The target is a HicB-like antitoxin domain from a toxin-antitoxin system, in which the antitoxin typically restrains its partner toxin. The binder is a nanobody, and both chains are numbered sequentially from the first residue shown.

Target sequence: MEFTAVYIEVPEGFIAFVEELPGVNTQGETLQEARENLQEATAMVLEANRELAEQSLAGKTVVKEQFVPVP

Starting binder sequence: QVQLVESGGGVVQAGGSLRLSCAASGSLSKGKLAAWYRQAPGNVRRLVAAILINSDEGNYEDSVRGRFTISRDNAENTVSLQMNSLKPEDTAIYYCNVRSYNARLGVKYDSWGQGTQVTVSS

Structure prediction before any mutation:
Amino acid sequence: MEFTAVYIEVPEGFIAFVEELPGVNTQGETLQEARENLQEATAMVLEANRELAEQSLAGKTVVKEQFVPVP
Amino acid sequence: QVQLVESGGGVVQAGGSLRLSCAASGSLSKGKLAAWYRQAPGNVRRLVAAILINSDEGNYEDSVRGRFTISRDNAENTVSLQMNSLKPEDTAIYYCNVRSYNARLGVKYDSWGQGTQVTVSS
Repeated sequence: MEFTAVYIEVPEGFIAFVEELPGVNTQGETLQEARENLQEATAMVLEANRELAEQSLAGKTVVKEQFVPVP
Repeated sequence: QVQLVESGGGVVQAGGSLRLSCAASGSLSKGKLAAWYRQAPGNVRRLVAAILINSDEGNYEDSVRGRFTISRDNAENTVSLQMNSLKPEDTAIYYCNVRSYNARLGVKYDSWGQGTQVTVSS
């Protein structure tokens, strides 16, 4: 699965978000800064969402596997 | 790193509401993630809610979704947890957490508050 980064020019620089991930938003003074900030923000939100999901699995019998969606 | 101070805990009857606040000693910068955790007696600390400082959308543990709202106030340099429809099982020490990740250096940073007690009586 591929994510889509969107950058919007504003007077202060750029705002940025990931279309597929609600809550992943950031900004930067330049496009390059916004790109870097978006990488960091995405990693932290995905880690937090994984932690929440793992908490919900306590006490359950589960099967886990890596998943790469077909285009 | 920032220093974090929680407030707003206390004793409330079931069905009531509380608003927790977490004040940061330094500026909450872009790209940081704020979170609330809770720990009930005899249990491990669990993530309750998380939000990016620049986002209006939080992520929640299933048991609190629809009842709790995490928000941030950049002007006040605070992160809040609005807790509605409280239940006895929400009784815990609540901790504020702020994280950042520097991808260039490959380093994660986080800060924890000392916690605030929430007690929900029937």

The site is mostly helical. Target residues Glu33 to Gln55 offer a hydrophobic strip, including Ala41, Met44, Val45 and Leu52, bordered by acids such as Glu40, Glu47 and Glu51. Beside it lie the Pro22-Gly23-Val24 loop and a polar strand from Asn25 to Gly28. Every structure here is modelled, and every verdict on binding comes from a computer's estimate of the modelled interface, not from an experiment.

## Candidate 1: Leu33→Ile, Leu52→Thr, Arg99→Thr

In the parent, CDR1 Leu33 packs against target Met44 and Val45, and CDR2 Leu52 covers target Val24, Ala41 and Val45. CDR3 Arg99 forms a salt bridge with target Glu51. The three substitutions together rank far lower, so the parent stays. The model finds no reliable placement for the new side chains. Threonine cannot replace arginine's positive charge, a plausible contributor, but the three effects cannot be separated.

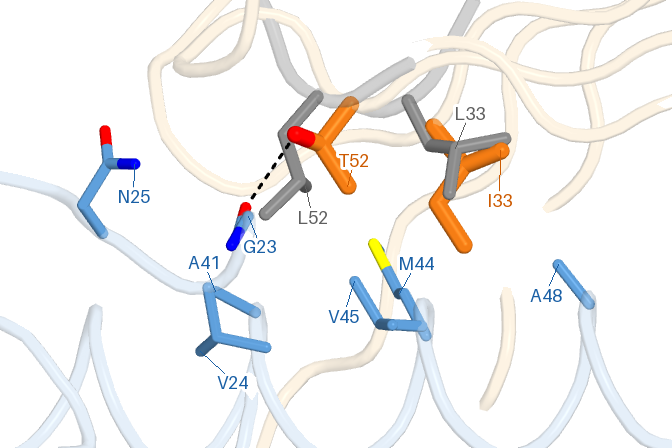
Binder substitutions Leu33→Ile and Leu52→Thr near target Val24, Ala41, Met44 and Val45, with old side chains gray, new ones orange and target residues blue. The close-ups each come from a single predicted structure, whose polar contacts are dashed; only those that persist from model to model count as bonds in the text.

## Candidate 2: Leu33→Ile, Leu52→Val, Ala103→Gly

Leu33 and Leu52 again start from their hydrophobic contacts with the target helix and Val24. CDR3 Ala103 packs on target Glu40 and hydrogen-bonds to it through its own backbone. This combination is predicted to bind far worse, and the parent is kept. None of the three new residues is placed with confidence. Valine and glycine are both smaller than what they replace, so lost packing may contribute, though no single substitution can be blamed.

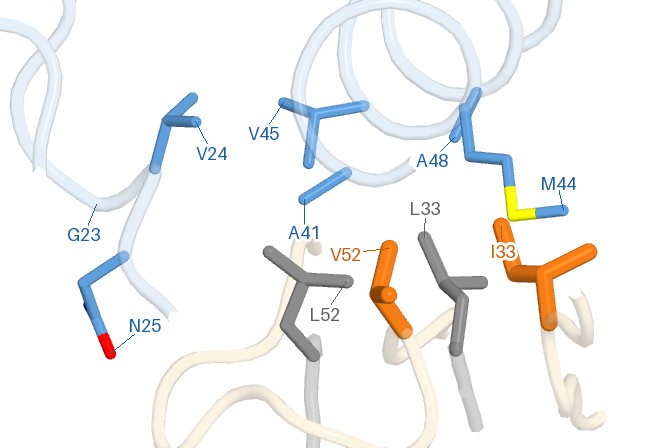
Binder substitutions Leu33→Ile and Leu52→Val beside target Val24, Ala41, Met44 and Val45.

## Candidate 3: Ile53→Val, Asn54→Asp, Asn102→Ser

CDR2 Asn54 packs on target Thr26. Its neighbor Ile53 has no lasting target contact, and CDR3 Asn102 only grazes target Glu40. Predicted affinity is essentially unchanged, and the parent is retained. Asp54 keeps the packing on Thr26 and adds a hydrogen bond to it, while framework Arg46 gains one to the backbone of target Gln55. Val53 and Ser102 behave like their predecessors. The contacts do not show why the added hydrogen bonds bring no net gain.

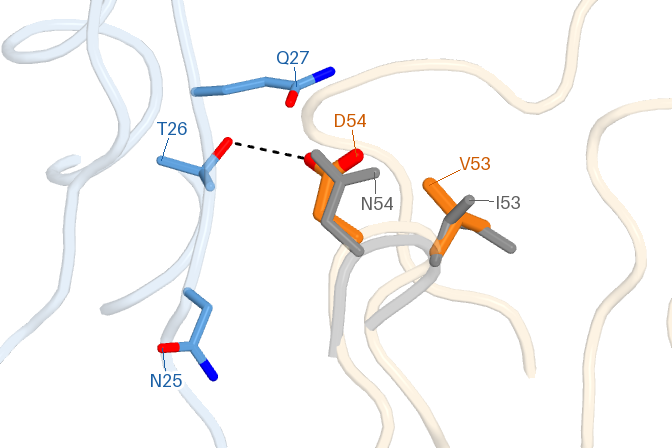
Binder substitutions Ile53→Val and Asn54→Asp near target Asn25, Thr26 and Gln27.

## Candidate 4: Leu33→Ile, Ser55→Asn, Arg104→Lys

Leu33 sits on target Met44 and Val45. CDR2 Ser55 packs on target Gly23, and its side chain hydrogen-bonds to that residue's backbone. CDR3 Arg104 has no steady contact. The trio is predicted to destabilize the complex strongly, leaving the parent in place. All three replacements are poorly resolved in the model. Asparagine is bulkier than serine and may fit less well at Gly23, but the grouping leaves that untested.

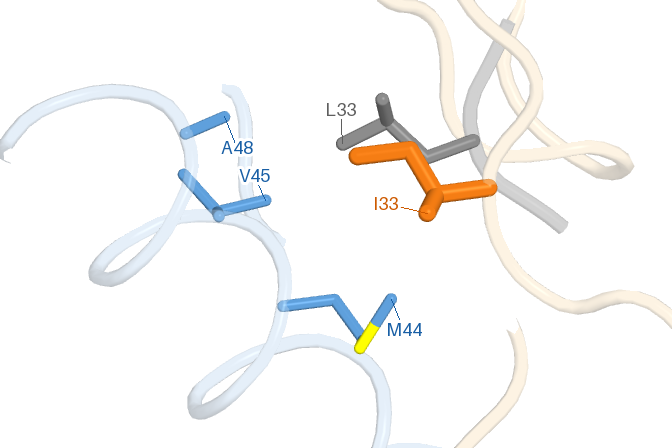
Binder substitution Leu33→Ile near target Met44, Val45 and Ala48.

## Candidate 5: Leu33→Ile

Here Leu33, with its packing on target Met44 and Val45, changes alone. Predicted affinity is far lower, and the parent remains. Because nothing else differs, the drop belongs to this substitution. Yet Ile33 still packs on the same two target residues, so the listed contacts do not explain it. Isoleucine carries its branch closer to the backbone than leucine does, and that difference in shape may matter.

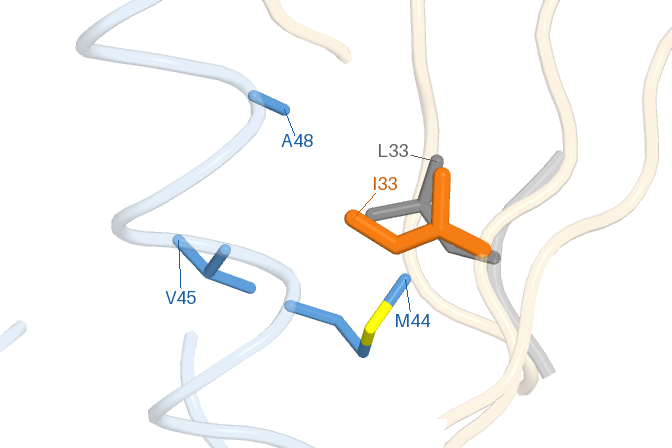
Binder substitution Leu33→Ile, made alone, beside target Met44, Val45 and Ala48.

## Candidate 6: Glu57→Ile, Arg99→Gly, Tyr109→Ser

CDR2 Glu57 packs on target Gly23, and its side chain hydrogen-bonds to the backbone there. Arg99 holds its salt bridge with target Glu51, while CDR3 Tyr109 has no steady contact. The candidate ranks far lower, so the parent stands. Ile57 packs on target Pro22 and Gly23, but Gly99 merely brushes Met44. Leu33 also loses Val45, and Ala103 loses its contacts with Glu40. Losing the charge at position 99 is a likely factor, not an isolated one.

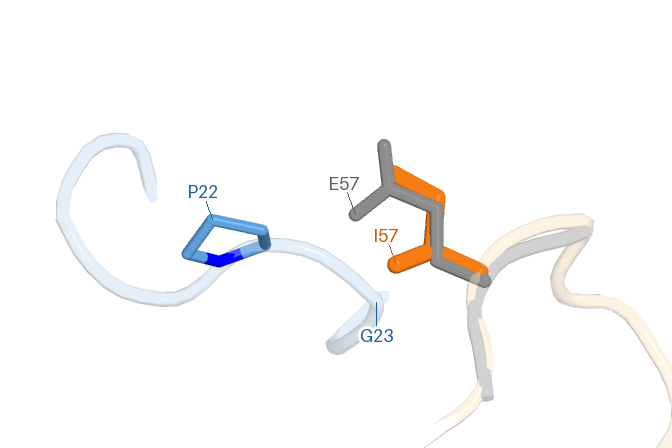
Binder substitution Glu57→Ile beside target Pro22 and Gly23.

## Candidate 7: Ala50→Ile, Asn59→Asp, Tyr101→Trp

CDR3 Tyr101 packs on target Glu40, Ala43 and Met44. In CDR2, Ala50 lightly touches target Ala48, and Asn59 lightly touches Val45, Asn49 and Leu52. Together the substitutions are predicted to bind far worse; the parent is unchanged. No replacement has a dependable position. Two of the three are larger than the originals, so crowding is possible, but the individual effects remain unknown.

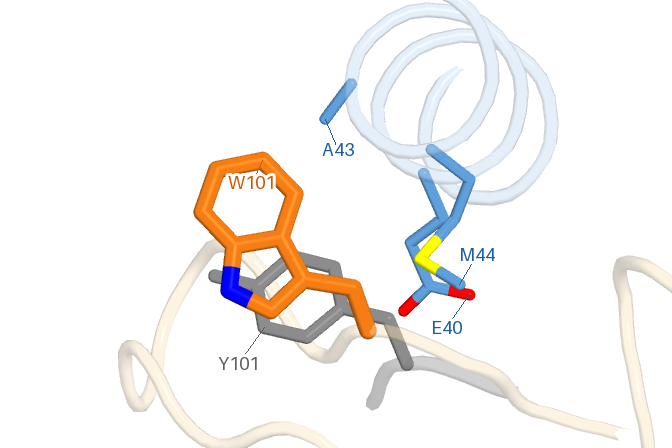
Binder substitution Tyr101→Trp near target Glu40, Ala43 and Met44.

## Candidate 8: Leu33→Asp, Ser55→Asp, Glu57→Gly

Leu33 contributes hydrophobic packing on target Met44 and Val45. Ser55 and Glu57 both pack on target Gly23 and reach its backbone with side-chain hydrogen bonds. Predicted affinity decreases sharply, and the parent carries on. The model cannot position the new residues with confidence. An acidic residue at 33 would put charge against a hydrophobic patch, a probable penalty, although the other two changes may add to it.

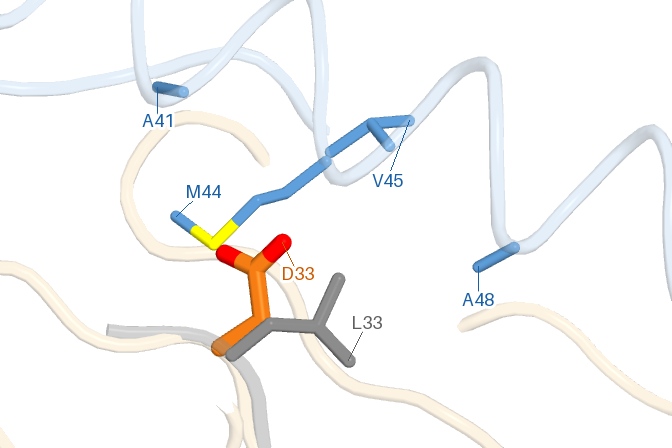
Binder substitution Leu33→Asp, laid onto the parent's pose, near target Ala41, Met44, Val45 and Ala48.

## Candidate 9: Leu33→Val, Leu52→His, Arg99→Met

This set alters both leucines that pack on the target's hydrophobic strip, along with the arginine that pairs with target Glu51. It ranks far lower than the parent, which is kept. Val33, His52 and Met99 all lack a trustworthy placement. Methionine has length but no charge to offer Glu51, which may be part of the problem; the combination does not reveal how large a part.

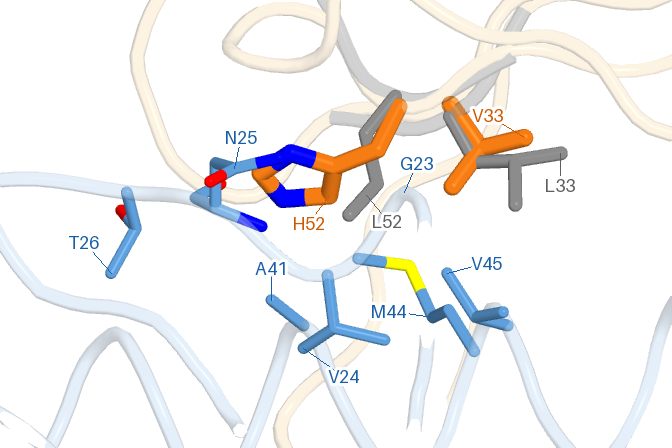
Binder substitutions Leu33→Val and Leu52→His, laid onto the parent's pose, near target Val24, Ala41, Met44 and Val45.

## Candidate 10: Gly31→Ala, Glu57→Ile, Ala103→Val

CDR1 Gly31 grazes target Thr26 and Met44. Glu57 contacts Gly23 by packing and a side-chain hydrogen bond, and Ala103 packs on Glu40 with a backbone hydrogen bond. Predicted affinity increases, and this candidate becomes the parent. Ala31 now packs on target Asn37, Ile57 on Pro22 and Gly23, and Val103 on Glu36 and Glu40, with its backbone bond intact. Asn59 gains packing on Asn49, while Lys30 loses Gln27. The added nonpolar bulk probably helps, as a set.

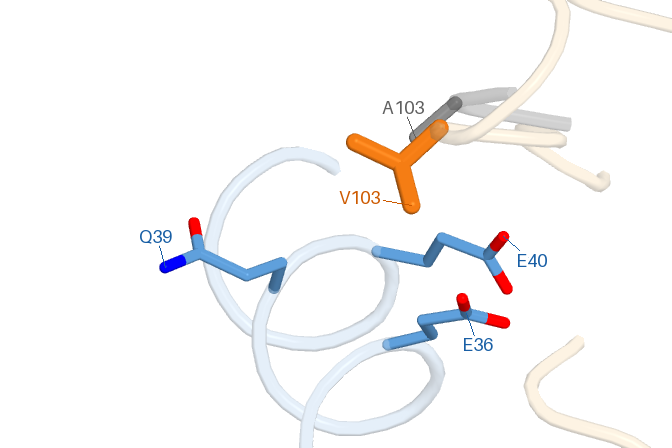
Binder substitution Ala103→Val beside target Glu36, Gln39 and Glu40.

## Candidate 11: Leu33→Phe, Asn59→Gly, Tyr101→Ser

In the new parent, Leu33 still covers target Met44 and Val45, Asn59 packs on Asn49, and Tyr101 packs on Glu40, Ala43 and Met44. The substitutions are predicted to weaken binding greatly, so the parent holds. Their modelled positions are too uncertain to read. Serine lacks tyrosine's aromatic surface, a reasonable partial explanation, but Phe33 and Gly59 are equally open to suspicion.

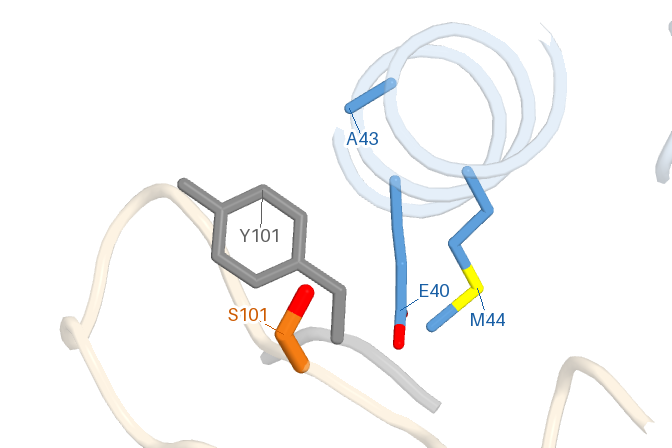
Binder substitution Tyr101→Ser near target Glu40, Ala43 and Met44.

## Candidate 12: Leu33→Lys

Only Leu33 changes, from its place against target Met44 and Val45. The result is predicted to bind far worse, and the parent stays. This loss can be assigned to the one substitution, although Lys33 has no confident placement. A charged side chain probably suits this hydrophobic patch poorly, even with target acids nearby.

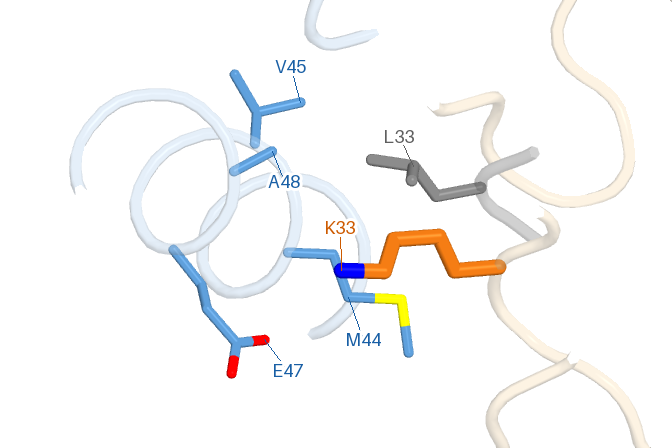
Binder substitution Leu33→Lys near target Met44, Val45, Glu47 and Ala48.

## Candidate 13: Asn54→Phe, Asn102→Ser, Leu105→Thr

In this parent, Asn54 only skims target Asn25 and Thr26. Asn102 lightly touches Glu40, and CDR3 Leu105 has no steady contact. The candidate ranks higher and becomes the parent. Phe54 packs on target Thr26 and Gln27; Ser102 and Thr105 leave their local contacts as they were, and Asn59 loses Asn49. The broad aromatic ring is the likeliest source of the gain, though it was not tested alone.

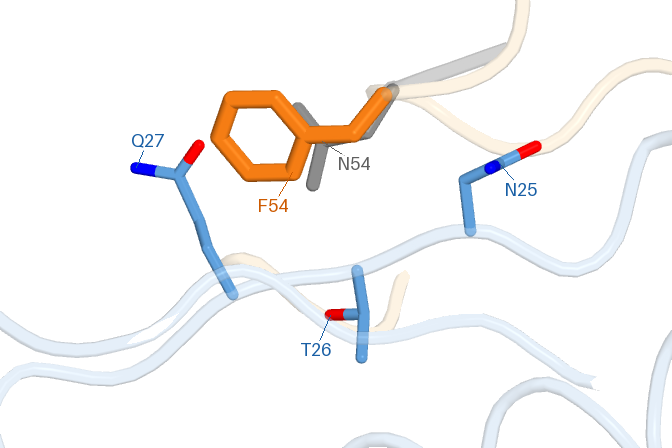
Binder substitution Asn54→Phe near target Asn25, Thr26 and Gln27.

## Candidate 14: Ala34→Leu, Phe54→Tyr, Asp110→Glu

Phe54 packs on target Thr26 and Gln27, whereas Ala34 and Asp110 make no steady contact. The three substitutions are predicted to stabilize the complex, and they are carried forward. Tyr54 keeps the same packing. Elsewhere, Lys30 gains a salt bridge with target Glu29, Ala31 reaches Glu40 and Arg104 packs on Glu36, while Leu33 loses Val45. The extra charge pairing may help, but which substitution brings it about is unclear.

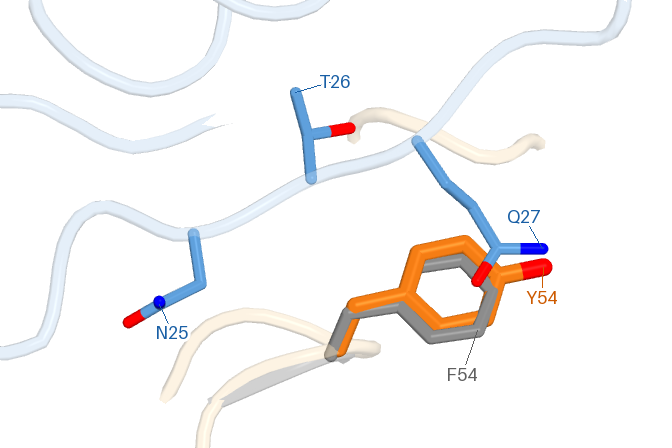
Binder substitution Phe54→Tyr near target Asn25, Thr26 and Gln27.

## Candidate 15: Ala31→Gly, Tyr54→Gly, Arg99→Gly

Ala31 packs on target Asn37 and Glu40, Tyr54 on Thr26 and Gln27, and Arg99 pairs with Glu51. Replacing all three with glycine gives a far lower predicted affinity; the parent is retained. Each glycine makes only faint contact with the target. Lys30 also loses its salt bridges with Glu29 and Glu33 and its backbone hydrogen bond to Thr26. The shared loss of side chains fits the result without ranking their importance.

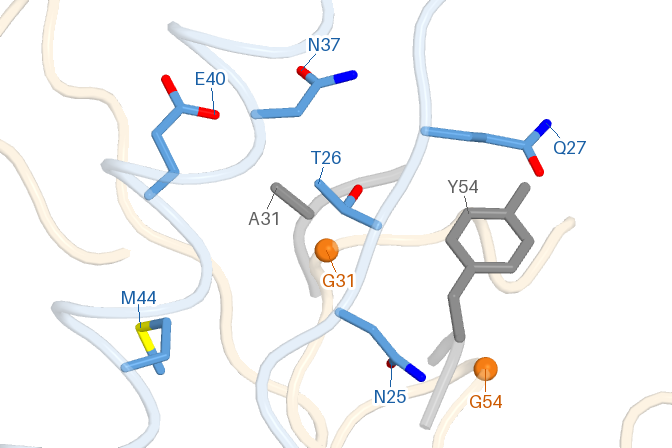
Binder substitutions Ala31→Gly and Tyr54→Gly near target Thr26, Gln27, Asn37, Glu40 and Met44.

## Candidate 16: Lys32→Ala

CDR1 Lys32, changed alone, barely meets target Met44. Its replacement ranks higher and becomes the parent. Ala32 itself touches nothing steadily, but Arg99 now packs on Met44 and adds a salt bridge with Glu47, and Ala31 packs on Ala41. Lys30 loses Glu29, and Tyr101 loses Ala43. Removing a long, charged side chain may give Arg99 more freedom near Met44.

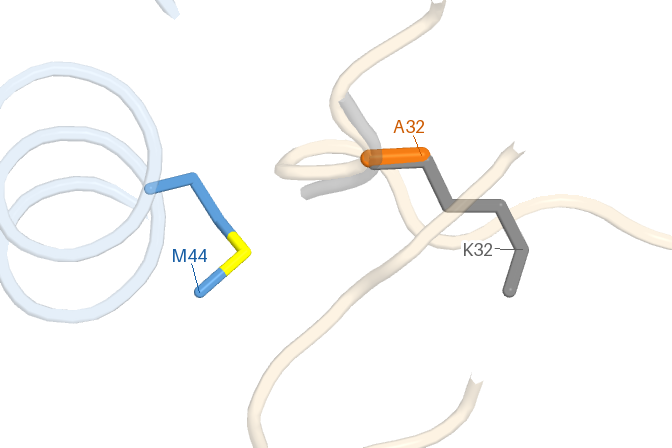
Binder substitution Lys32→Ala near target Met44.

## The resulting design

The parent after Lys32→Ala is the best design overall, and it ranks far higher than the starting binder.

Final binder sequence: QVQLVESGGGVVQAGGSLRLSCAASGSLSKAALLAWYRQAPGNVRRLVAAILIYSDIGNYEDSVRGRFTISRDNAENTVSLQMNSLKPEDTAIYYCNVRSYSVRTGVKYESWGQGTQVTVSS

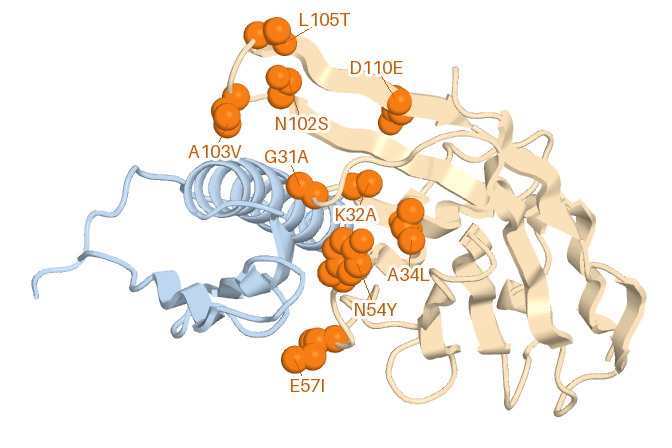
The whole final complex, with the target pale blue, the binder pale orange and the side chains that differ from the start shown as orange spheres.

## What this target wants from a binder

The predictions favor leucine at binder position 33, against target Met44. Isoleucine and lysine each fare far worse alone, and valine, aspartate and phenylalanine appear only in losing combinations. Being hydrophobic is therefore not enough.

They also favor a positive charge at position 99, facing target Glu47 and Glu51. Threonine, glycine and methionine there all accompany large losses, though never alone. Lys30 and Lys108 offer similar pairing with the target's acids. At position 32, by contrast, small alanine is predicted to beat lysine, so positive charge helps only in the right place.

At position 54, an aromatic side chain suits target Thr26 and Gln27; aspartate appears in a neutral set and glycine in a losing one. Alanine at 31, isoleucine at 57 and valine at 103 improve the prediction together, but their shares are unknown, and isoleucine at 57 also occurs in a losing set. Tyr101 is best kept for now, since tryptophan and serine both appear in losing groups. Leu52 and Ser55 also merit caution: they were altered only alongside Leu33, so their own tolerance remains open.